The starting design is a 65-residue minibinder that lays its first helix across a Bet v I/Major latex protein domain-containing protein from Crotonoideae. Every structure and outcome here comes from a prediction, not a measurement, so real binding may differ.

Target sequence: MGVVSYELTVTSPIPPAKLYRALILDSDILLPKIVPQAIKSVEILEGDGGPGTIKKVTFGEGSQFKYSKHKVEAVDKENLKFSHSVIEGDMLMNVIEKITYEIKLEESPDGGCICKEKSNYYTIGDFEIEKDQLKAGKEKALGMFKAVEAYLLANPDAY

Starting binder: NRFKLINLKMLLMFFKGAYIMKVAAIKLEDERPGSEEYKKKAIKKVDEDFDKTSKEIKKFIKKYE

The predicted pose of the binder on its target:
């Protein structure tokens, strides 16, 4: 089993507490609303939203994947941190055991936000993830961040 | 081989995910005078980039099938 790690840093003019509420705490409602082509629905299968919660993400018609299951690992509202894992889904393609994400939002010097995400891909056997796949995953995460940002900029009274 | 094919399919799927998110972000931008033309031009560019790159990835997928 191997582990491949990747990091993403994104900045935004939106304050970190507002981004945390939209991107992290309310994403189950927000993402199907703003990107239905990617995410059709998010369903809580087990838990109350805290650590140990299992969520099922059903992908939209634009996606070639059907679903994924996510486990909430940690929620730290005071430090604007969030950890979760993809533990099941056809995107794992039986060559990845799980993907873990650790997210922290920080205030930038100008009052906006610095979002830091660390991802770890746990591979099965001798499968090796190529750098282009990691880059594409980074671009997907950035795109989701930018969609939430665009929504918040167009709807300044939300969250 | 099999690992190459799996990696290429994964690449295509993540790249499509990024494309969908980019288009959504452009559509979500605030409306201003002239913004519809800007959005249309920006989306056309994203569509063209996606079509070009996805065709290249699909060609490599076919090579390893």
């Amino acid at each position: 089993m191997g582990v491949v790690s990747y990091e993403l840093t994104v900045t935004s003019p939106i304050p970190p507490a507002k981004l945390y509420r939209a991107l992290i705490l309310d994403s189950d409602i927000l993402l199907p609303k703003i990107v239905p082509q990617a995410i059709k629905s998010v369903e809580i299968l087990e838990g109350d939203g805290g650590p140990g919660t299992i969520k099922k993400v059903t992908f939209g018609e634009g996606s070639q994947f059907k679903y994924s299951k996510h486990k909430v690992e940690a929620v730290d509202k005071e430090n604007l941190k969030f950890s979760h894992s993809v533990i099941e889904g056809d995107m794992l393609m039986n060559v990845i055991e799980k993907i873990t994400y650790e997210i922290k939002l920080e205030e930038s010097p100008d009052g906006g936000c610095i979002c830091k995400e660390k991802s770890n891909y746990y591979t099965i056997g001798d499968f090796e993830i190529e750098k282009d796949q990691l880059k594409a995953g980074k671009e997907k995460a950035l795109g989701m961040f930018k969609a939430v940002e665009a929504y918040l900029l167009a709807n300044p009274d939300a969250y | 081989n099999r690992f190459k094919l799996i990696n290429l399919k994964m690449l295509l799927m993540f790249f499509k995910g990024a494309y969908i998110m980019k288009v959504a972000a452009i559509k979500l931008e605030d409306e201003r005078p002239g913004s519809e033309e800007y959005k249309k031009k920006a989306i056309k560019k994203v569509d063209e980039d996606f079509d070009k790159t996805s065709k290249e990835i699909k060609k490599f997928i076919k090579k390893y099938e």

At one end of the helix, binder F3, K4, I6 and N7 meet target loops around M93 and F127 to E130. In the middle, binder M10 and F14 reach a largely hydrophobic patch that includes target F65, M91 and I96. Binder A18, M21, A25 and L28 then follow a target helix from E139 to Y151. Each candidate mutates the best binder so far, called the parent.

## Candidate 1: M21Y

Binder M21 sits against target V35, G143 and M144. The predicted result for M21Y is a large improvement, and this becomes the parent. Tyrosine keeps those neighbors and adds target A38 and K140. The likely benefit is fuller coverage of the site than the slender, flexible methionine provides.

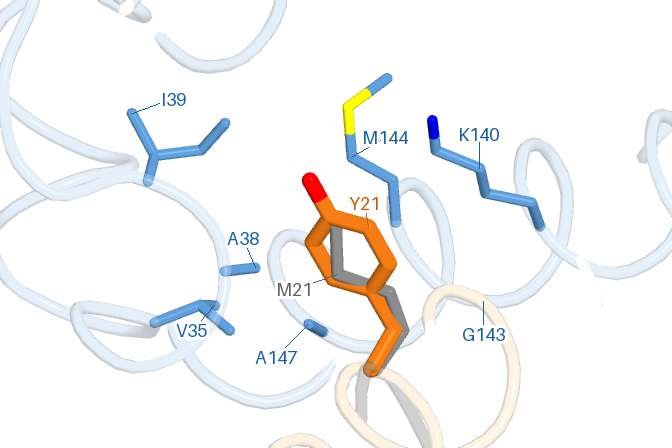
M21Y beside target V35, A38, K140, G143 and M144, with the old side chain in gray, the new one in orange and target residues in blue. These views use one predicted model apiece and draw its polar contacts as dashes; the discussion ignores those that don't recur across predictions.

## Candidate 2: M10T and A18N

Binder M10 touches target M93, I96 and Q133, while A18 rests on target E139 and K140. Computed binding for the pair is much weaker, so the parent stays. T10 reaches only Q133, N18 keeps alanine's partners, and binder L11, A24 and A25 lose contacts. Lost hydrophobic packing at position 10 is a plausible cause, though this candidate cannot separate the two mutations.

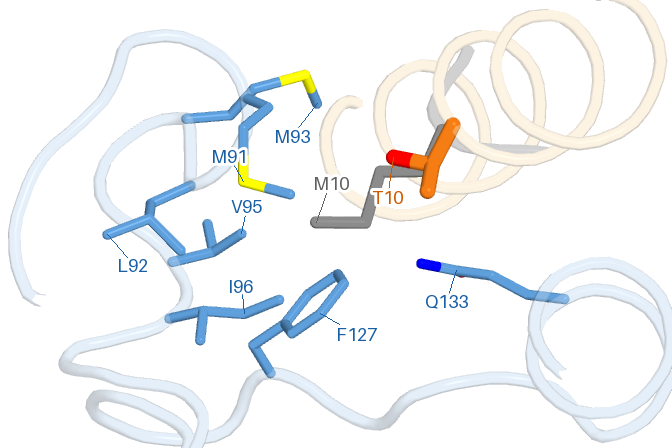
M10T with target M93, I96, F127 and Q133 around it.

## Candidate 3: Y21L

The parent's Y21 lies among target V35, A38, K140, G143 and M144. With Y21L, predicted affinity is maintained, and tyrosine stays in the parent. Leucine reaches the same residues, although binder A24 slips off target V35. This suggests that covering the site matters more than having a ring or a hydroxyl.

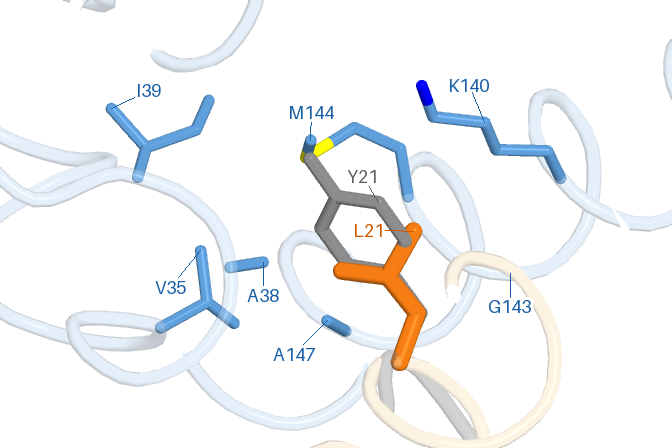
Y21L among target V35, A38, K140, G143 and M144.

## Candidate 4: K16L and A18Y

Binder K16 hydrogen-bonds to the backbone of target G62, and A18 lies against target E139 and K140. The variant is likely to bind far less avidly than the parent and is dropped. It cannot be placed reliably on the target, so there are no new contacts to read. Leucine's side chain cannot form a hydrogen bond, and tyrosine adds considerable bulk, so either or both could be responsible.

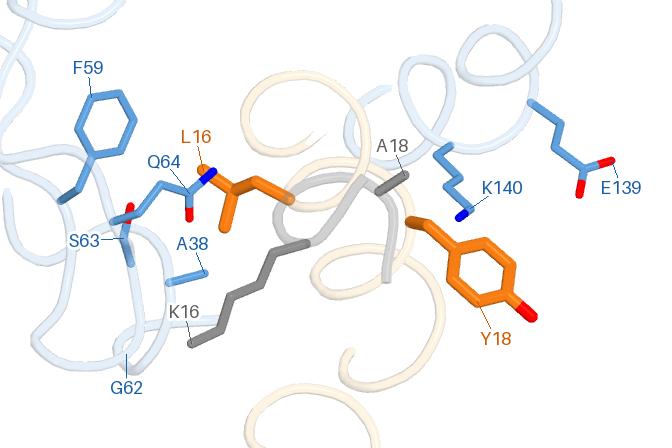
K16L and A18Y shown with target G62, S63, Q64, E139 and K140.

## Candidate 5: Y21W and A25Q

Binder Y21 occupies the site between target V35 and M144, and A25, a turn along, touches target K146 and A147. In the prediction, the pair is a setback, and neither is kept. W21 gains target L31, I39 and A147 but loses K140, while Q25 keeps alanine's partners. One or both larger side chains may fit awkwardly, and touching more of the target evidently does not guarantee a better design.

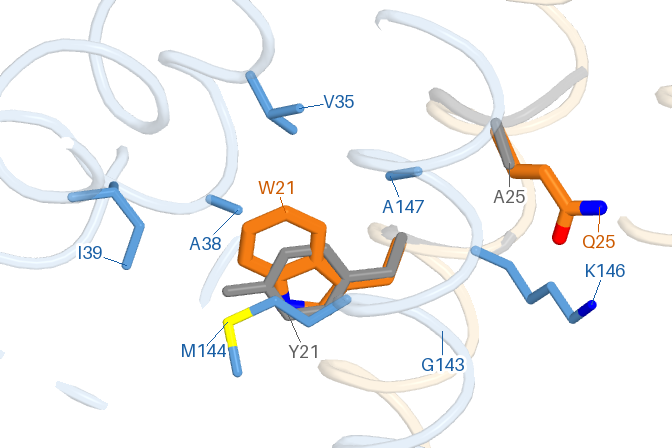
Y21W and A25Q near target V35, I39, M144, K146 and A147.

## Candidate 6: I20Y

Binder I20 leans on target loop residues Q37, A38 and G62. Computed binding for I20Y is essentially unaltered, and the parent stands. Tyrosine meets the same residues. Elsewhere, new backbone hydrogen bonds involving target Q133 and Q64 accompany lost packing on I96 and A147. These loops seem to accommodate a ring without rewarding it.

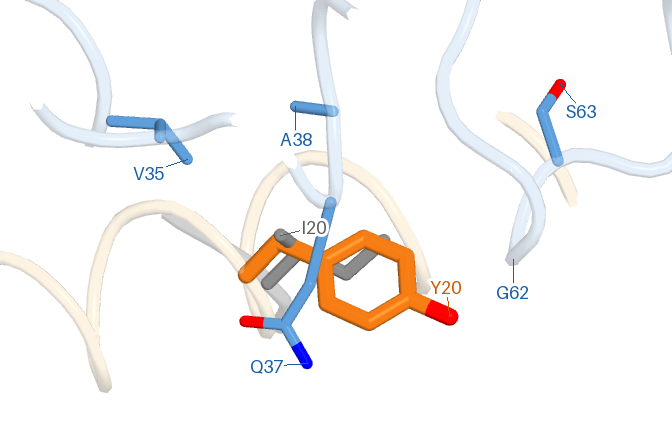
I20Y beside target Q37, A38 and G62.

## Candidate 7: L28A

Near the end of the binder helix, L28 contacts target I34, A147 and A150. The L28A variant's predicted affinity decreases, so leucine stays. Alanine touches only A150, and new contacts from binder N7 and L11 to target Q133 do not make up the difference. A methyl group is probably too short to span this hydrophobic patch.

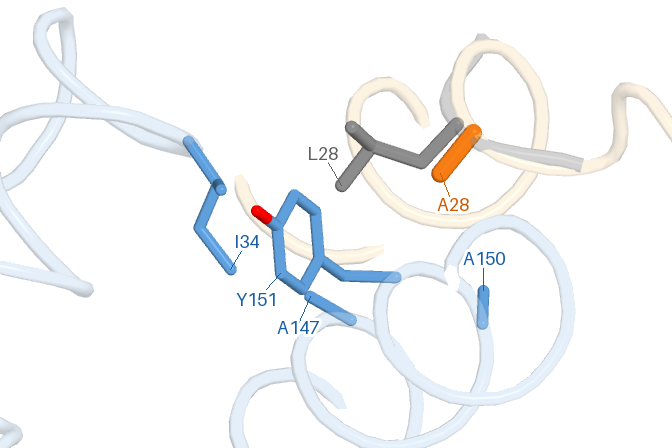
L28A facing target I34, A147, A150 and Y151.

## Candidate 8: A18L

Binder A18 rests against target E139 and K140. The A18L variant is likely to bind about as well as the parent and is not carried forward. Leucine finds no new partners, and contacts elsewhere show a mix of gains and losses. Its charged, flexible neighbors probably offer little for extra hydrophobic bulk to bury against.

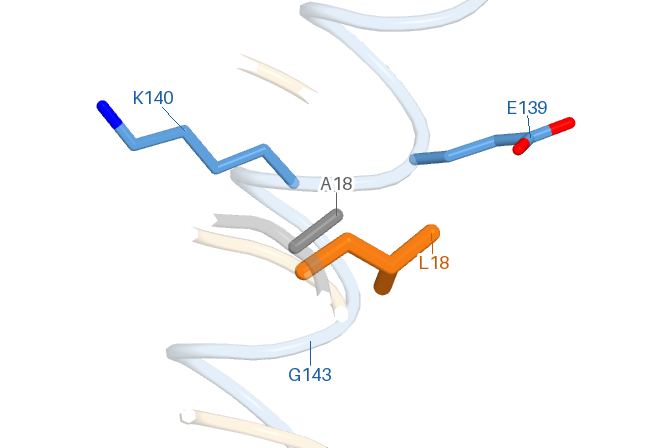
A18L next to target E139, K140 and G143.

## Candidate 9: F3R and F14N

Binder F3 lies on target D126 and F127, and F14 contacts target M91, Q133, A136 and G137. Taken together, these mutations are a neutral change in the prediction, and the parent keeps both phenylalanines. R3 retains F127 and forms a salt bridge with target E128. N14 retains A136 and G137 and hydrogen-bonds to target K140. New polar interactions may offset the lost aromatic packing, though one mutation could also be masking the other.

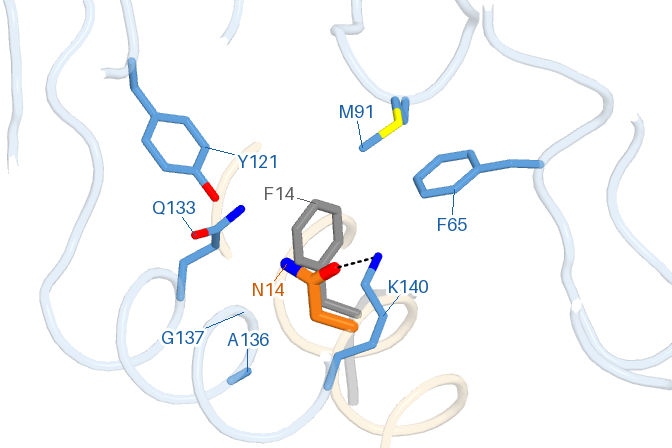
F14N among target M91, Q133, A136, G137 and K140.

## Candidate 10: M10T

Here binder M10, which touches target M93, I96 and Q133, is mutated alone. Computed binding for M10T is weaker, so methionine stays. Threonine holds on to Q133 only, suggesting that a short polar side chain cannot reach the hydrophobic loop residues. The drop is smaller than in candidate 2, so A18N appears to have added harm there, for reasons its own contacts do not reveal.

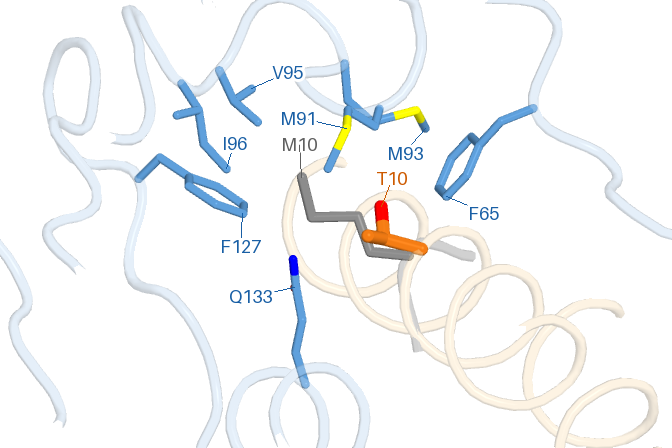
M10T with target F65, M91, M93, I96 and Q133 nearby.

## Candidate 11: G17A and D30P

Binder G17 only grazes target K140, and D30, in the loop after the helix, touches target A154. The variant's predicted affinity increases, and it becomes the parent. A17 now rests on K140, as does binder F14, while P30 contacts both L153 and A154 of the target. Alanine may steady the helix, and proline may stiffen the loop while adding nonpolar surface. This comparison alone cannot divide the credit.

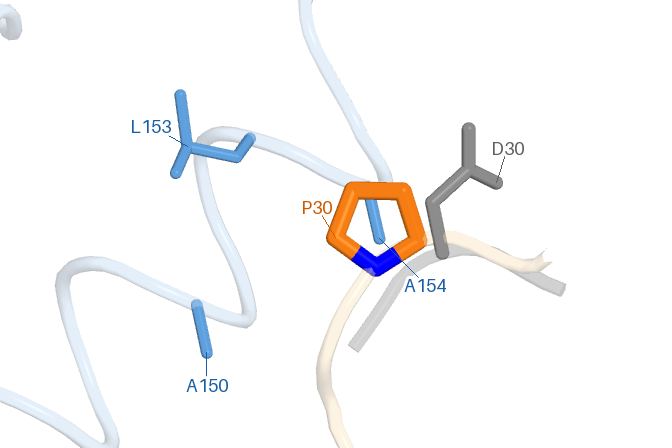
D30P beside target A150, L153 and A154.

## Candidate 12: M13I and F15I

Binder M13 sits on target Q64 and F65, while F15 just brushes target A136. The modelled effect is neutral, and the parent is unchanged. I13 keeps the same partners, and I15 remains marginal. Position 13 appears to accept another hydrophobic shape, and position 15 probably has little contact to lose.

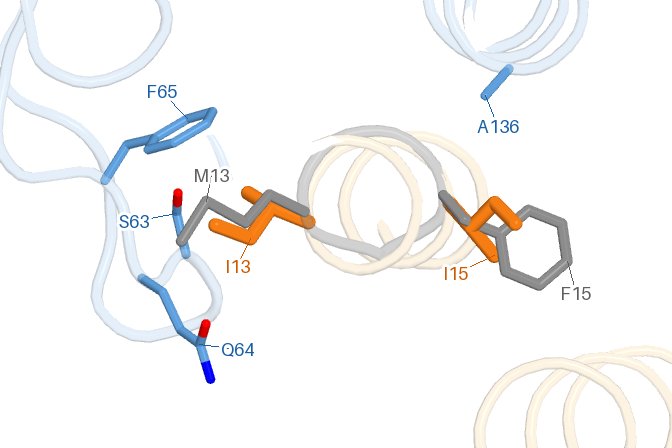
M13I and F15I with target S63, Q64, F65 and A136.

## Candidate 13: A17G

This reverts binder A17, which rests on target K140, while leaving P30 in place. Computed binding is about the same, and the parent retains alanine. Glycine hardly reaches K140 and binder F14 loses that contact too, while binder K9 picks up target M93. Since alanine proves dispensable here, D30P is the likelier source of the gain in candidate 11.

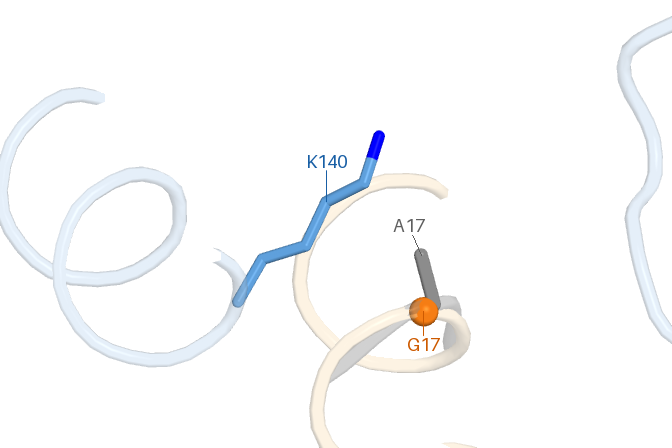
A17G opposite target K140.

## Candidate 14: Y21M and A25L

Binder Y21 touches target V35, A38, K140, G143 and M144, and A25 touches target K146 and A147. Predicted affinity falls sharply, and both mutations are discarded. M21 keeps only G143 and M144, while L25 gains no partners. Farther away, binder K4 and N7 lose their salt bridge and hydrogen bond to target E130. Poorer filling by methionine would agree with candidate 1, but leucine at 25 may also shift the helix.

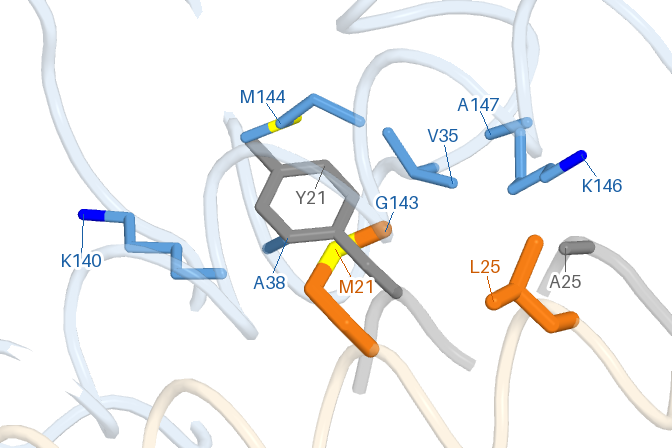
Y21M and A25L near target V35, A38, M144, K146 and A147.

## Candidate 15: L28V

Binder L28 spans target I34, A147 and A150. The L28V variant is likely to bind much less avidly than the parent, so leucine stays. Valine touches target A150 and Y151 but, like alanine, misses I34 and A147, which again suggests insufficient reach. Its beta branching is also less favorable in a helix and may add to the cost.

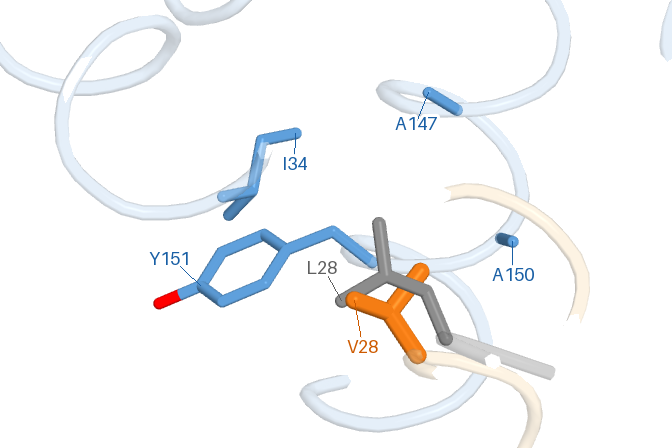
L28V against target I34, A147, A150 and Y151.

## Candidate 16: A18G

Binder A18 contacts target E139 and K140. The prediction for A18G amounts to a neutral change, and alanine is retained. Glycine leaves E139 and only skims K140, while binder K9 settles against target M93. Together with A18L, this suggests that packing at position 18 contributes little.

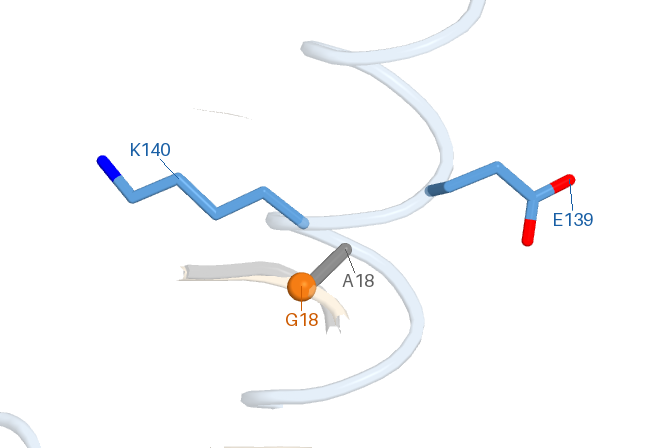
A18G beside target E139 and K140.

## Candidate 17: K9W and Y21L

Binder K9 makes glancing contact with target M93, and Y21 fills the site between target V35 and M144. Computed binding for the pair is far weaker, and the parent stands. No dependable bound arrangement emerges, so contacts cannot explain the loss. Y21L alone was neutral on an earlier parent, which casts suspicion on the bulky tryptophan or on the combination.

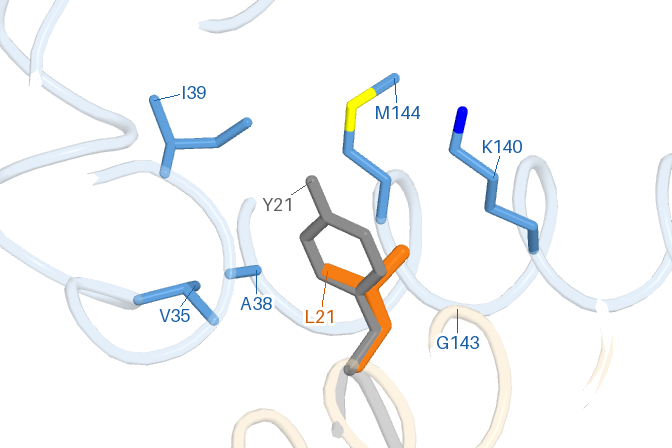
Y21L, with the variant laid onto the earlier design's pose, near target V35, A38, K140 and M144.

## What the predictions favor

The best design overall is candidate 11: NRFKLINLKMLLMFFKAAYIYKVAAIKLEPERPGSEEYKKKAIKKVDEDFDKTSKEIKKFIKKYE

It carries G17A, M21Y and D30P, has a confidently modelled interface, and is predicted to bind far better than the start.

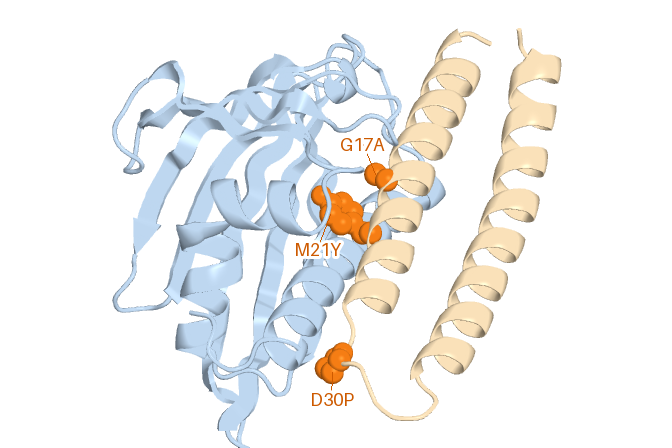
The final complex, with the target in pale blue, the binder in pale orange and the side chains of G17A, M21Y and D30P as orange spheres.

For this target, the predictions favor a helix with hydrophobic anchors at binder positions 10, 21 and 28. Position 10 prefers methionine's reach toward target M93 and I96. Position 21 does well with tyrosine or leucine covering the site around target V35, A38, K140 and M144. Position 28 prefers leucine, which extends to target I34 and A147. Just past the helix, proline at 30 probably helps against target L153 and A154. The best design also keeps polar links from binder K4 and N7 to the target loop around E130, and from K16 to target G62, though none is tested alone.

There is more latitude at binder positions 13, 15, 17 and 20, position 18 accepts glycine or leucine, and positions 3 and 14 tolerate a paired polar swap that finds new partners. The predictions argue against shortening 10 or 28 and against methionine at 21. Larger residues at 25, tryptophan at 9 or 21, leucine at 16, and asparagine or tyrosine at 18 also deserve caution, although each appears only in an unfavorable double mutant.